# Designing a minibinder for a Bacteroidales helix-turn-helix protein

The target is a helix-turn-helix domain-containing protein from Bacteroidales, and the sequence may cover just one domain.

Target sequence: MNIKKVIKEKGWTLERLAAEMTNKHGGKGITQPTVSQIINGNPSLDKLKEIANIIGISVSELLQDTTDNNTITCPNCGAKLEIKKVE

Starting 90-residue minibinder: SNLYELEYNVPYNPKKIGKIYTVLKEELTKKLKEKFGDKLKSPITIKIEPDVDPNFLEIDAFQYLDEDDEDDIDEVYKFGKEILKRILND

The two are predicted to dock like this:
């Protein structure tokens, strides 16, 4: 799961995202290190919905595997293969 | 212990990369030891890469901490921002 990469690709920094998220007291704003702990840990569905809503995408889009659109794992040997357009 | 990430995004300036690495690593290490003492469980690791926006650099500082106050971690984060401002304004 590479939530940070999706956030960054949508033009957000973790600090900017932190400023929009709800703190434990119901107010607006948490810290950048706290955002990193959330996204690098096991965030709840409620936290995922909050992040997705802030950056303007769906939860499905936020959880999309963006490791590499140009690679696949060979089912026979486990090697990573690069997909290239052939002219 | 948990892995903590401090992420900074600064304007692209290749002339400052060496100074950013050296000074930020030194100053963040001092600050982390001051705030956390024995709770700091690893050396700090600094990674500097082009950001998704090519006009910016992404700087990530990683460290393991056993137990932390979220305000103390945020204080270290903000300290790193001030260090970067000074380097980039020099």
């Amino acid at each position: 799961m590479n939530i940070k990469k999706v956030i960054k690709e949508k033009g957000w920094t973790l600090e900017r995202l932190a400023a929009e998220m709800t703190n434990k007291h119901g107010g607006k704003g948490i810290t950048q290190p706290t955002v990193s702990q959330i996204i690098n840990g096991n965030p709840s569905l409620d936290k995922l919905k909050e992040i997705a809503n802030i950056i303007g995408i769906s939860v499905s889009e936020l959880l999309q595997d963006t490791t590499d659109n140009n690679t696949i794992t060979c089912p026979n040997c486990g090697a990573k293969l690069e997909i290239k357009k052939v002219e | 212990s948990n892995l903590y990430e401090l992420e900074y995004n600064v304007p692209y300036n290749p002339k400052k990369i060496g100074k950013i690495y050296t000074v930020l690593k030194e100053e963040l290490t001092k600050k982390l030891k001051e705030k956390f003492g024995d709770k700091l469980k690893s050396p700090i690791t600094i990674k500097i890469e082009p950001d998704v926006d090519p006009n910016f650099l992404e700087i990530d500082a990683f460290q393991y901490l056993d137990e932390d106050d979220e305000d103390d971690i945020d204080e270290v984060y903000k300290f790193g921002k001030e260090i970067l401002k000074r380097i980039l304004n020099d």

At the start, the binder's strand 1 runs past target Gln32, Pro33, Ser36, Gln37 and Asn40. Acidic side chains from strand 1, strand 3 and a loop face target Lys4 and Lys8, while the binder's helix 2 meets target Glu15, Thr31, Gln32 and Pro33.

Every structure and binding verdict here comes from computation rather than experiment. Each round changes the binder and compares it with the running best, which stays in place unless a variant improves on it.

## Strand 1 and the nearby loop

Round 1. What happens when E7Q and N9T are made together in strand 1?

Result: The pair is predicted to be very harmful, and the variant cannot be placed reliably on the target. Binder Glu7 had formed salt bridges with target Lys4 and Lys8, while binder Asn9 hydrogen-bonded to Lys8 and touched target Thr13. Glutamine lacks the charge for those bridges, a plausible cause, though the shorter threonine may contribute.

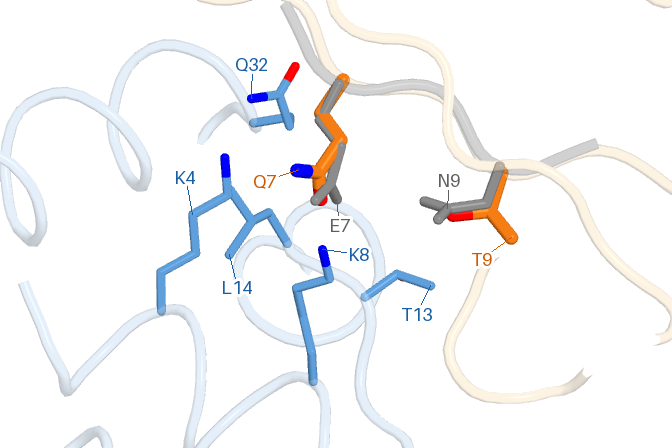
E7Q and N9T beside target Lys4, Lys8 and Thr13, with old side chains gray, new ones orange and target residues blue. Throughout, dashed lines are the polar contacts of just the one model drawn; the text counts only contacts that most of the models share.

Round 2. How does the design respond to E5D in strand 1 and V52H in a loop?

Result: Together they are predicted to be helpful, and the variant becomes the running best. The shorter Asp5 keeps the salt bridge to target Lys4, gives up a hydrogen bond to target Asn40 and adds a backbone hydrogen bond to target Ser36. His52 rests against target Lys8 and Glu9, as valine did.

Binder Asn2, Leu3 and Tyr4 gain packing against target Gln37, Asn40 and Pro33, respectively, although Leu3 loses its backbone bond to Gln37. The strand may sit more snugly, but neither change can be credited alone.

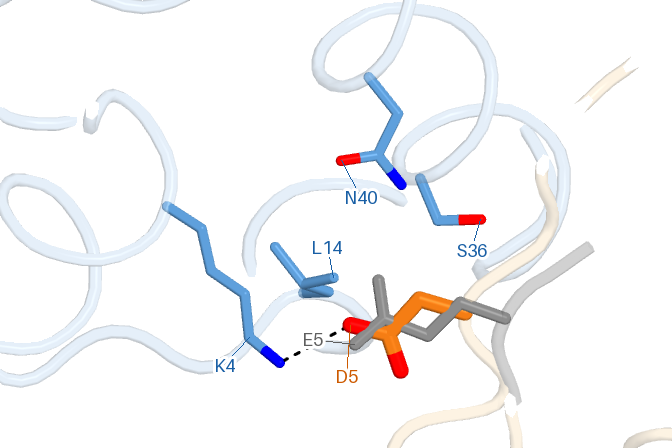
E5D with target Lys4, Ser36 and Asn40.

Round 3. What does Y4L do in strand 1?

Result: This change is predicted to be harmful. Binder Tyr4 spanned target Pro33 and Gln37, whereas leucine reaches only Pro33. Binder Asn2, Leu3 and Glu7 also lose packing, suggesting that the long aromatic side chain helps seat the strand.

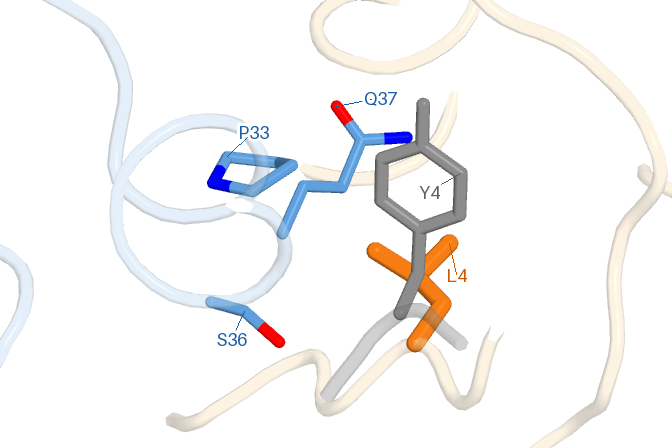
Y4L with target Pro33, Ser36 and Gln37.

Round 4. What follows from L6I and E7K, neighbours in strand 1?

Result: The combination is predicted to be severely harmful, with no dependable binding arrangement. Binder Leu6 had lain against target Pro33, and isoleucine offers a different hydrophobic shape. Lys7 brings a positive charge to where glutamate paired with target Lys4 and Lys8. Repulsion is a likely explanation, although the changes are not separated.

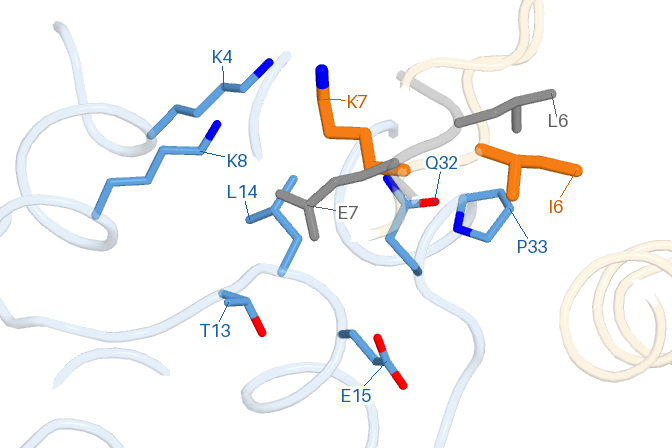
L6I and E7K with target Lys4, Lys8, Leu14 and Pro33.

## Helix 2 and the sheet

Round 5. How do L6A in strand 1 and D74Q in helix 2 fare?

Result: A large harmful effect is predicted, and the model finds no convincing placement. Alanine removes most of the side chain that met target Pro33, while glutamine lengthens and neutralizes the one that met target Thr31. Either could disturb the fit along this stretch.

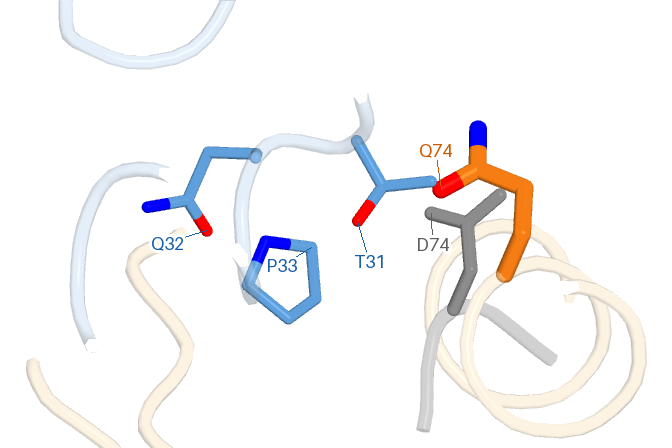
D74Q with target Thr31, Gln32 and Pro33.

Round 6. What is the effect of D60P in strand 3 with E70D in helix 2?

Result: These changes are predicted to be strongly harmful. Binder Asp60's salt bridge to target Lys4 disappears, and proline makes no lasting contact. Binder Glu70 had rested on target Thr31, but Asp70 only grazes target Gln37. The binder shifts, and its Glu7 loses a hydrogen bond to the backbone of target Leu14. Proline lacks both a charge and a backbone NH, so it may also unsettle the sheet.

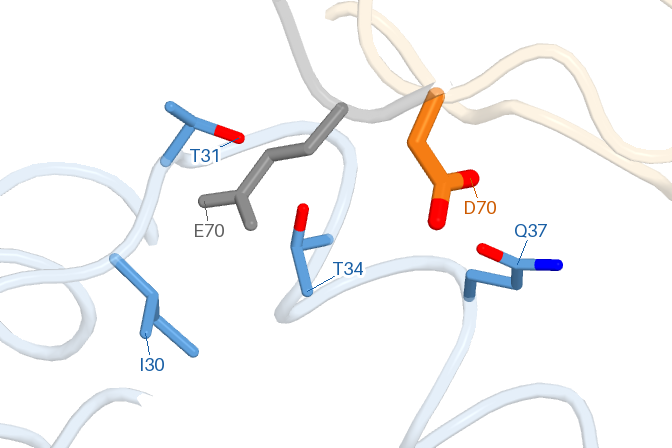
E70D with target Thr31, Thr34 and Gln37.

Round 7. What comes of N9Q in strand 1 and E58Y in strand 3?

Result: The variant's changes are predicted to be very harmful, leaving its position on the target uncertain. Binder Glu58 had bridged target Lys4 and Lys8, which neutral tyrosine cannot do. The longer glutamine may also be poorly placed for Asn9's hydrogen bond to target Lys8.

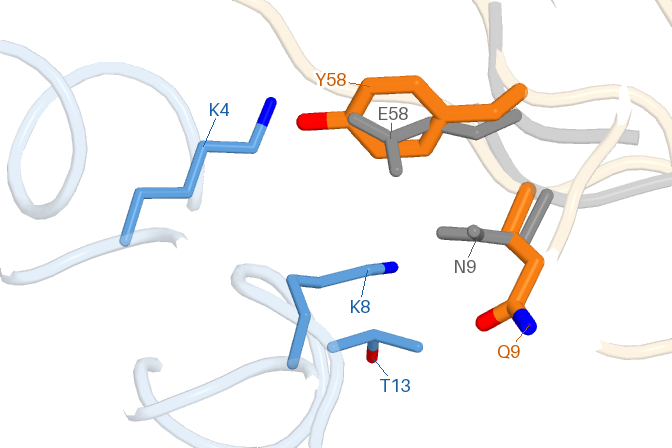
N9Q and E58Y overlaid on the earlier design's pose, with target Lys4, Lys8 and Thr13.

## The middle of strand 1

Round 8. What does D5H do on its own?

Result: It is predicted to be strongly harmful. His5 keeps the backbone hydrogen bond to target Gln32 and both touches and hydrogen-bonds to target Ser36, but the salt bridge to target Lys4 is gone. Binder Asn2, Leu3 and Tyr4 lose the packing gained in round 2. Both acids tried here reach Lys4, so negative charge probably matters, and the ring's bulk may interfere too.

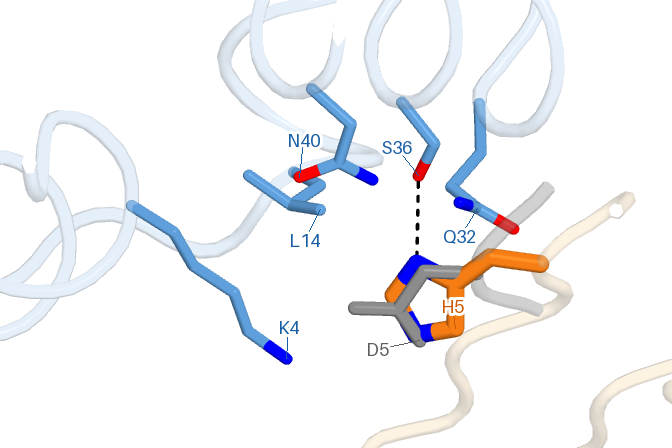
D5H with target Lys4, Gln32 and Ser36.

Round 9. How does strand 1 respond to two tyrosines, D5Y and N9Y?

Result: The pair is predicted to be highly harmful, and no trustworthy complex emerges. Large rings replace the small side chains that bonded to target Lys4 and Lys8. Losing the acid at position 5 fits round 8, but crowding at position 9 could also contribute.

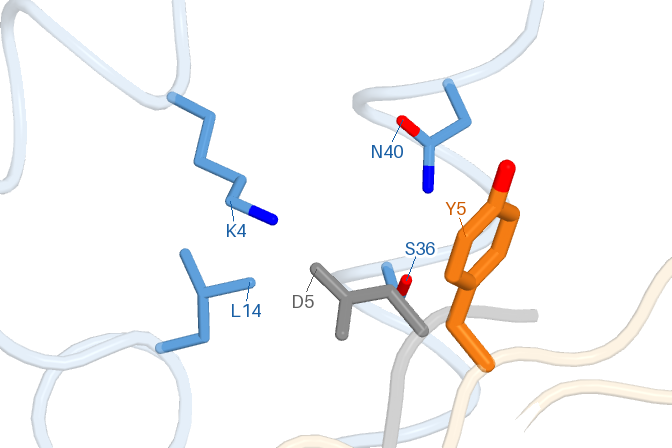
D5Y with target Lys4, Ser36 and Asn40.

## Across the sheet, loop and helix 2

Round 10. What happens with E7D in strand 1 and Y77N in helix 2?

Result: The prediction is a very harmful effect. Asp7 still bridges target Lys4 and Lys8, but no longer packs against them or hydrogen-bonds to the backbone of target Leu14. Binder Tyr77 covered target Glu15, Gln32 and Pro33, while asparagine touches only Pro33. The binder moves, and its Asp51 loses a salt bridge to target Lys8. Reduced reach at either position could be responsible.

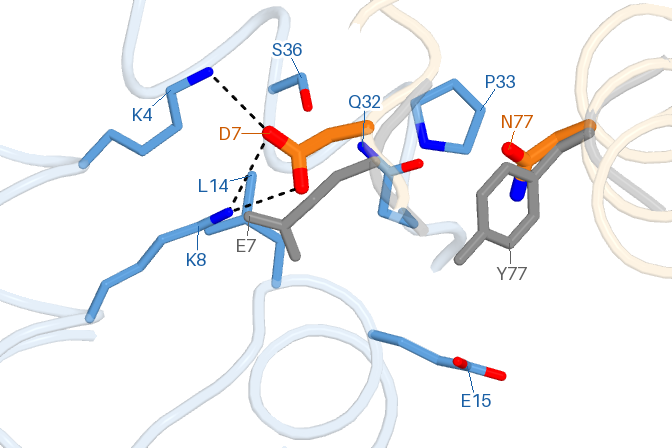
E7D and Y77N with target Lys4, Lys8, Leu14, Glu15, Gln32 and Pro33.

Round 11. How do H52E in the loop and E70D in helix 2 play out?

Result: Together they are predicted to be strongly harmful. Glu52 stays against target Lys8 but loses contact with target Glu9, perhaps through repulsion between like charges. Asp70 leaves target Thr31 and only brushes target Thr34, and binder Leu3 loses target Asn40. E70D also appeared in round 6, but is paired both times, so its share is unknown.

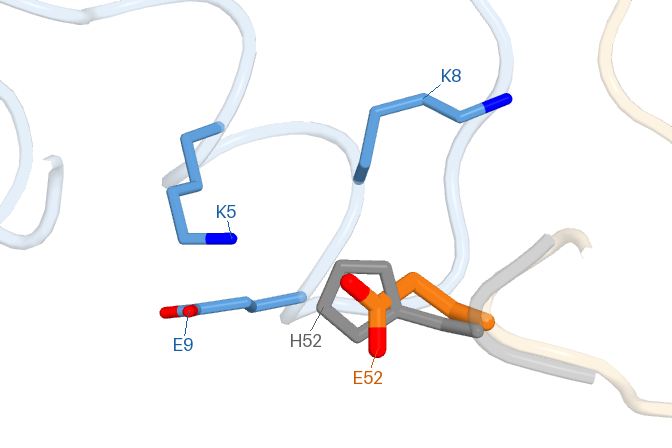
H52E with target Lys5, Lys8 and Glu9.

Round 12. What do Y4H in strand 1 and D60Q in strand 3 bring?

Result: They are predicted to be very harmful, and the binder has no well-defined position. Histidine is shorter than the tyrosine that spanned target Pro33 and Gln37, and glutamine cannot replace Asp60's salt bridge to target Lys4. Both losses are plausible contributors.

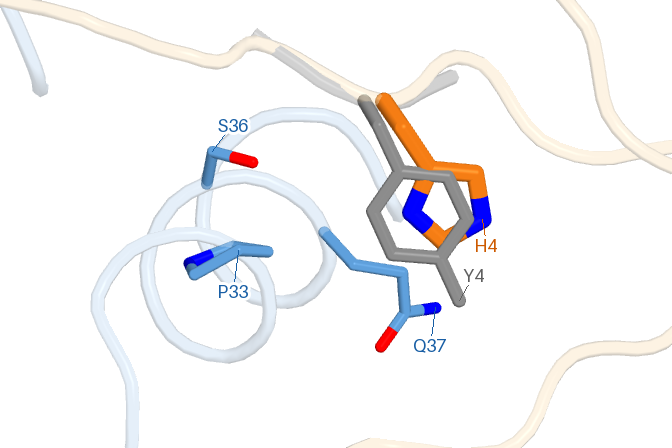
Y4H overlaid on the earlier design's pose, with target Pro33, Ser36 and Gln37.

Round 13. What is the outcome of E70R and I73L, both in helix 2?

Result: This combination is predicted to be severely harmful. Arg70 trades contact with target Thr31 for packing and hydrogen bonds with target Thr34 and Gln37. Leu73 meets target Pro33 as isoleucine did, and binder Asp74 gains a hydrogen bond to target Thr31. However, binder Asn2, Leu3 and Tyr4 lose packing. Arginine may compete with strand 1 for the space around Gln37, so new bonds need not improve the whole interface.

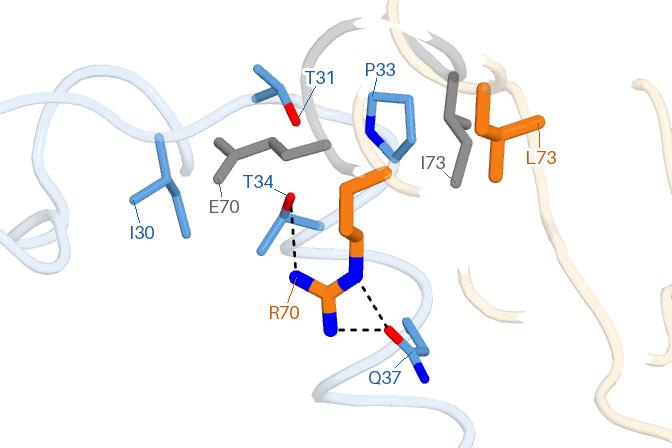
E70R and I73L with target Thr31, Pro33, Thr34 and Gln37.

## Around target Gln32 and Pro33

Round 14. How does the design fare with N2S and L6F in strand 1?

Result: The pair is predicted to be helpful and is carried into the running best. Ser2 keeps asparagine's packing against target Gln37 and adds a hydrogen bond, and binder Tyr4 now hydrogen-bonds to Gln37 too. Phe6 takes over leucine's contact with target Pro33, while binder Tyr77 loses target Glu15. Aromatic rings often stack well on proline, but the gain could come from either change or both.

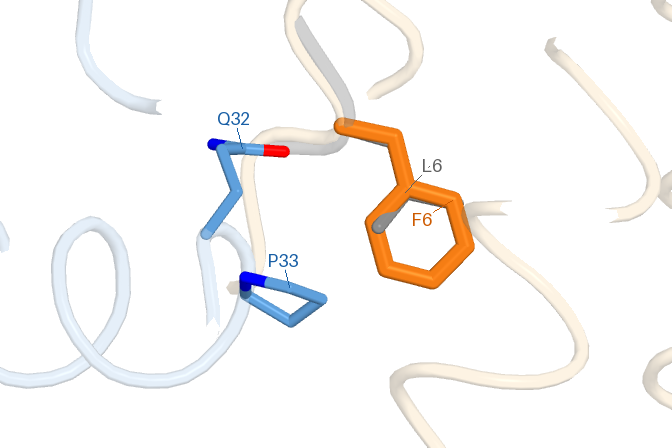
L6F with target Gln32 and Pro33.

Round 15. What follows from E7G in strand 1 and D74N in helix 2?

Result: These changes are predicted to be very harmful. Gly7 retains only the backbone hydrogen bond to target Gln32, giving up every contact with target Lys4, Lys8 and Leu14. Asn74 still touches target Thr31. The binder shifts, and its Ser2 and Leu3 lose target Gln37 and Asn40. The missing glutamate seems the likelier cause, though it is not tested alone.

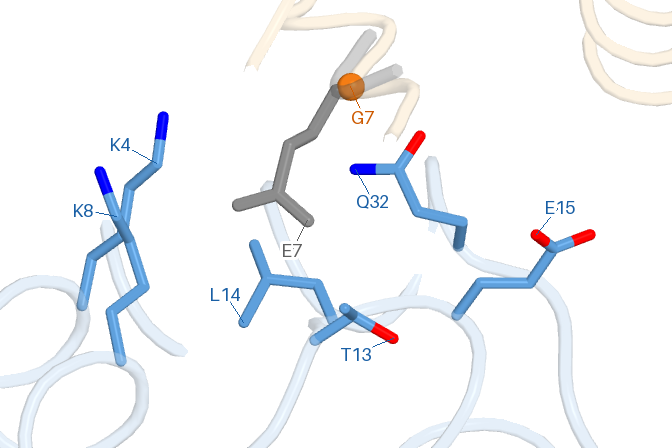
E7G with target Lys4, Lys8, Leu14 and Gln32.

Round 16. What is the effect of E67N in a loop with Y77Q in helix 2?

Result: A strongly harmful effect is predicted, with no reliable placement of the binder. Binder Glu67 had only skimmed target Gln37, whereas binder Tyr77 lay against target Gln32 and Pro33. Losing that broad ring is the more obvious explanation, but remains an inference.

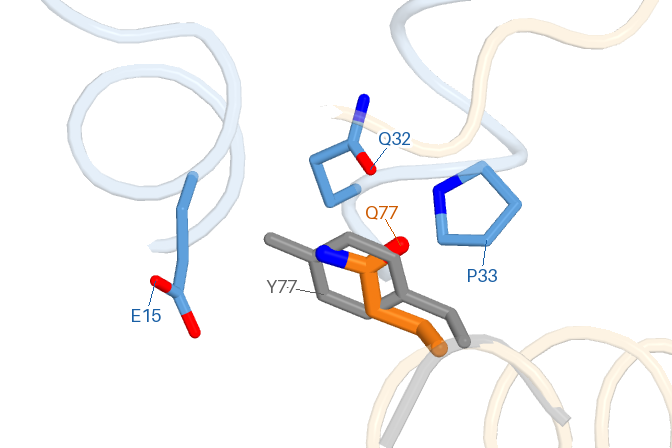
Y77Q overlaid on the earlier design's pose, with target Glu15, Gln32 and Pro33.

Round 17. What happens when D5H in strand 1 accompanies Y77V in helix 2?

Result: The pairing is predicted to be highly harmful, and the complex cannot be modelled with confidence. Histidine removes the acid facing target Lys4, and valine offers less surface than tyrosine to target Gln32 and Pro33. D5H alone was very costly in round 8, so this says little about valine.

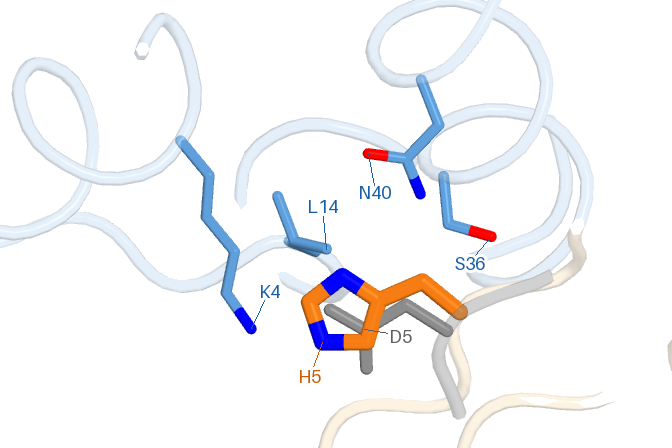
D5H overlaid on the earlier design's pose, with target Lys4, Ser36 and Asn40.

## The loop, strand 3 and helix 1

Round 18. How do D51R in the loop and D60E in strand 3 fare?

Result: They are predicted to be very harmful. Glu60 preserves the salt bridge to target Lys4, but Arg51 loses aspartate's bridge to target Lys8 and makes only glancing contact with target Thr13. Binder Glu7 stops packing against both lysines, and binder Tyr4 loses its hydrogen bond to target Gln37. Charge reversal near Lys8 is a likely cause, although the longer Glu60 may play a part.

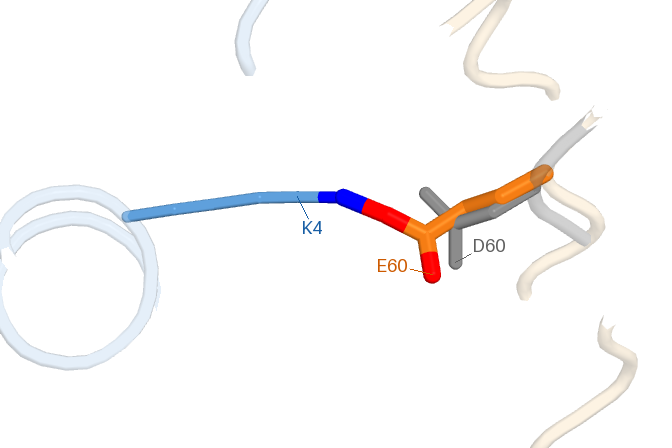
D60E with target Lys4.

Round 19. What does P14E do in the binder's helix 1?

Result: The change is predicted to be helpful, and it joins the running best. Neither proline nor glutamate makes a sustained contact with the target, so the contacts do not explain the gain.

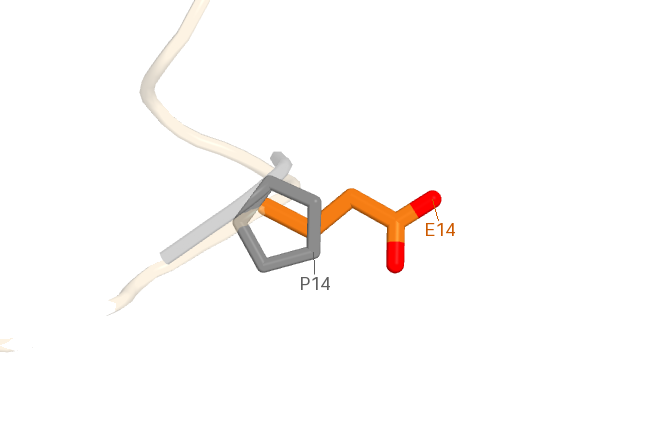
P14E, with no target residue close enough to be drawn.

## What this target wants from a binder

The best design overall carries N2S, E5D, L6F, P14E and V52H. It is predicted to bind far better than the starting design, with a confidently modelled interface.

Final sequence: SSLYDFEYNVPYNEKKIGKIYTVLKEELTKKLKEKFGDKLKSPITIKIEPDHDPNFLEIDAFQYLDEDDEDDIDEVYKFGKEILKRILND

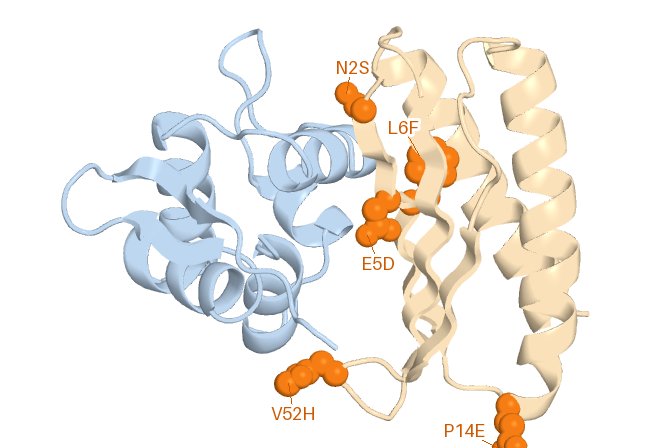
The whole final complex, with the target pale blue, the binder pale orange and side chains that differ from the start as orange spheres.

The predictions favor a cluster of acids around target Lys4 and Lys8. Binder Asp5 and Asp60 pair with Lys4, Asp51 with Lys8, and Glu7 and Glu58 with both. Glutamate at position 7 also reaches the backbone of target Leu14, and binder Asn9 adds a hydrogen bond to Lys8. Where the target is acidic, binder Lys81 pairs with Glu15 and binder His52 rests against Glu9.

They also favor aromatic and hydrophobic side chains around target Pro33, supplied by binder Tyr4, Phe6, Ile73 and Tyr77. Strand 1 holds target Gln32 and Ser36 through backbone hydrogen bonds, while the hydroxyl-bearing Ser2 and Tyr4 bond to target Gln37. Binder Leu3 and Asp74 add packing against target Asn40 and Thr31.

The predictions argue against neutralizing or reversing the acids, shrinking the side chains around Pro33, or adding contacts at the expense of strand 1. The most direct evidence supports an acid at position 5 and tyrosine at position 4, where single changes were tested. The other interface preferences rest on paired changes or modelled contacts alone and are less certain.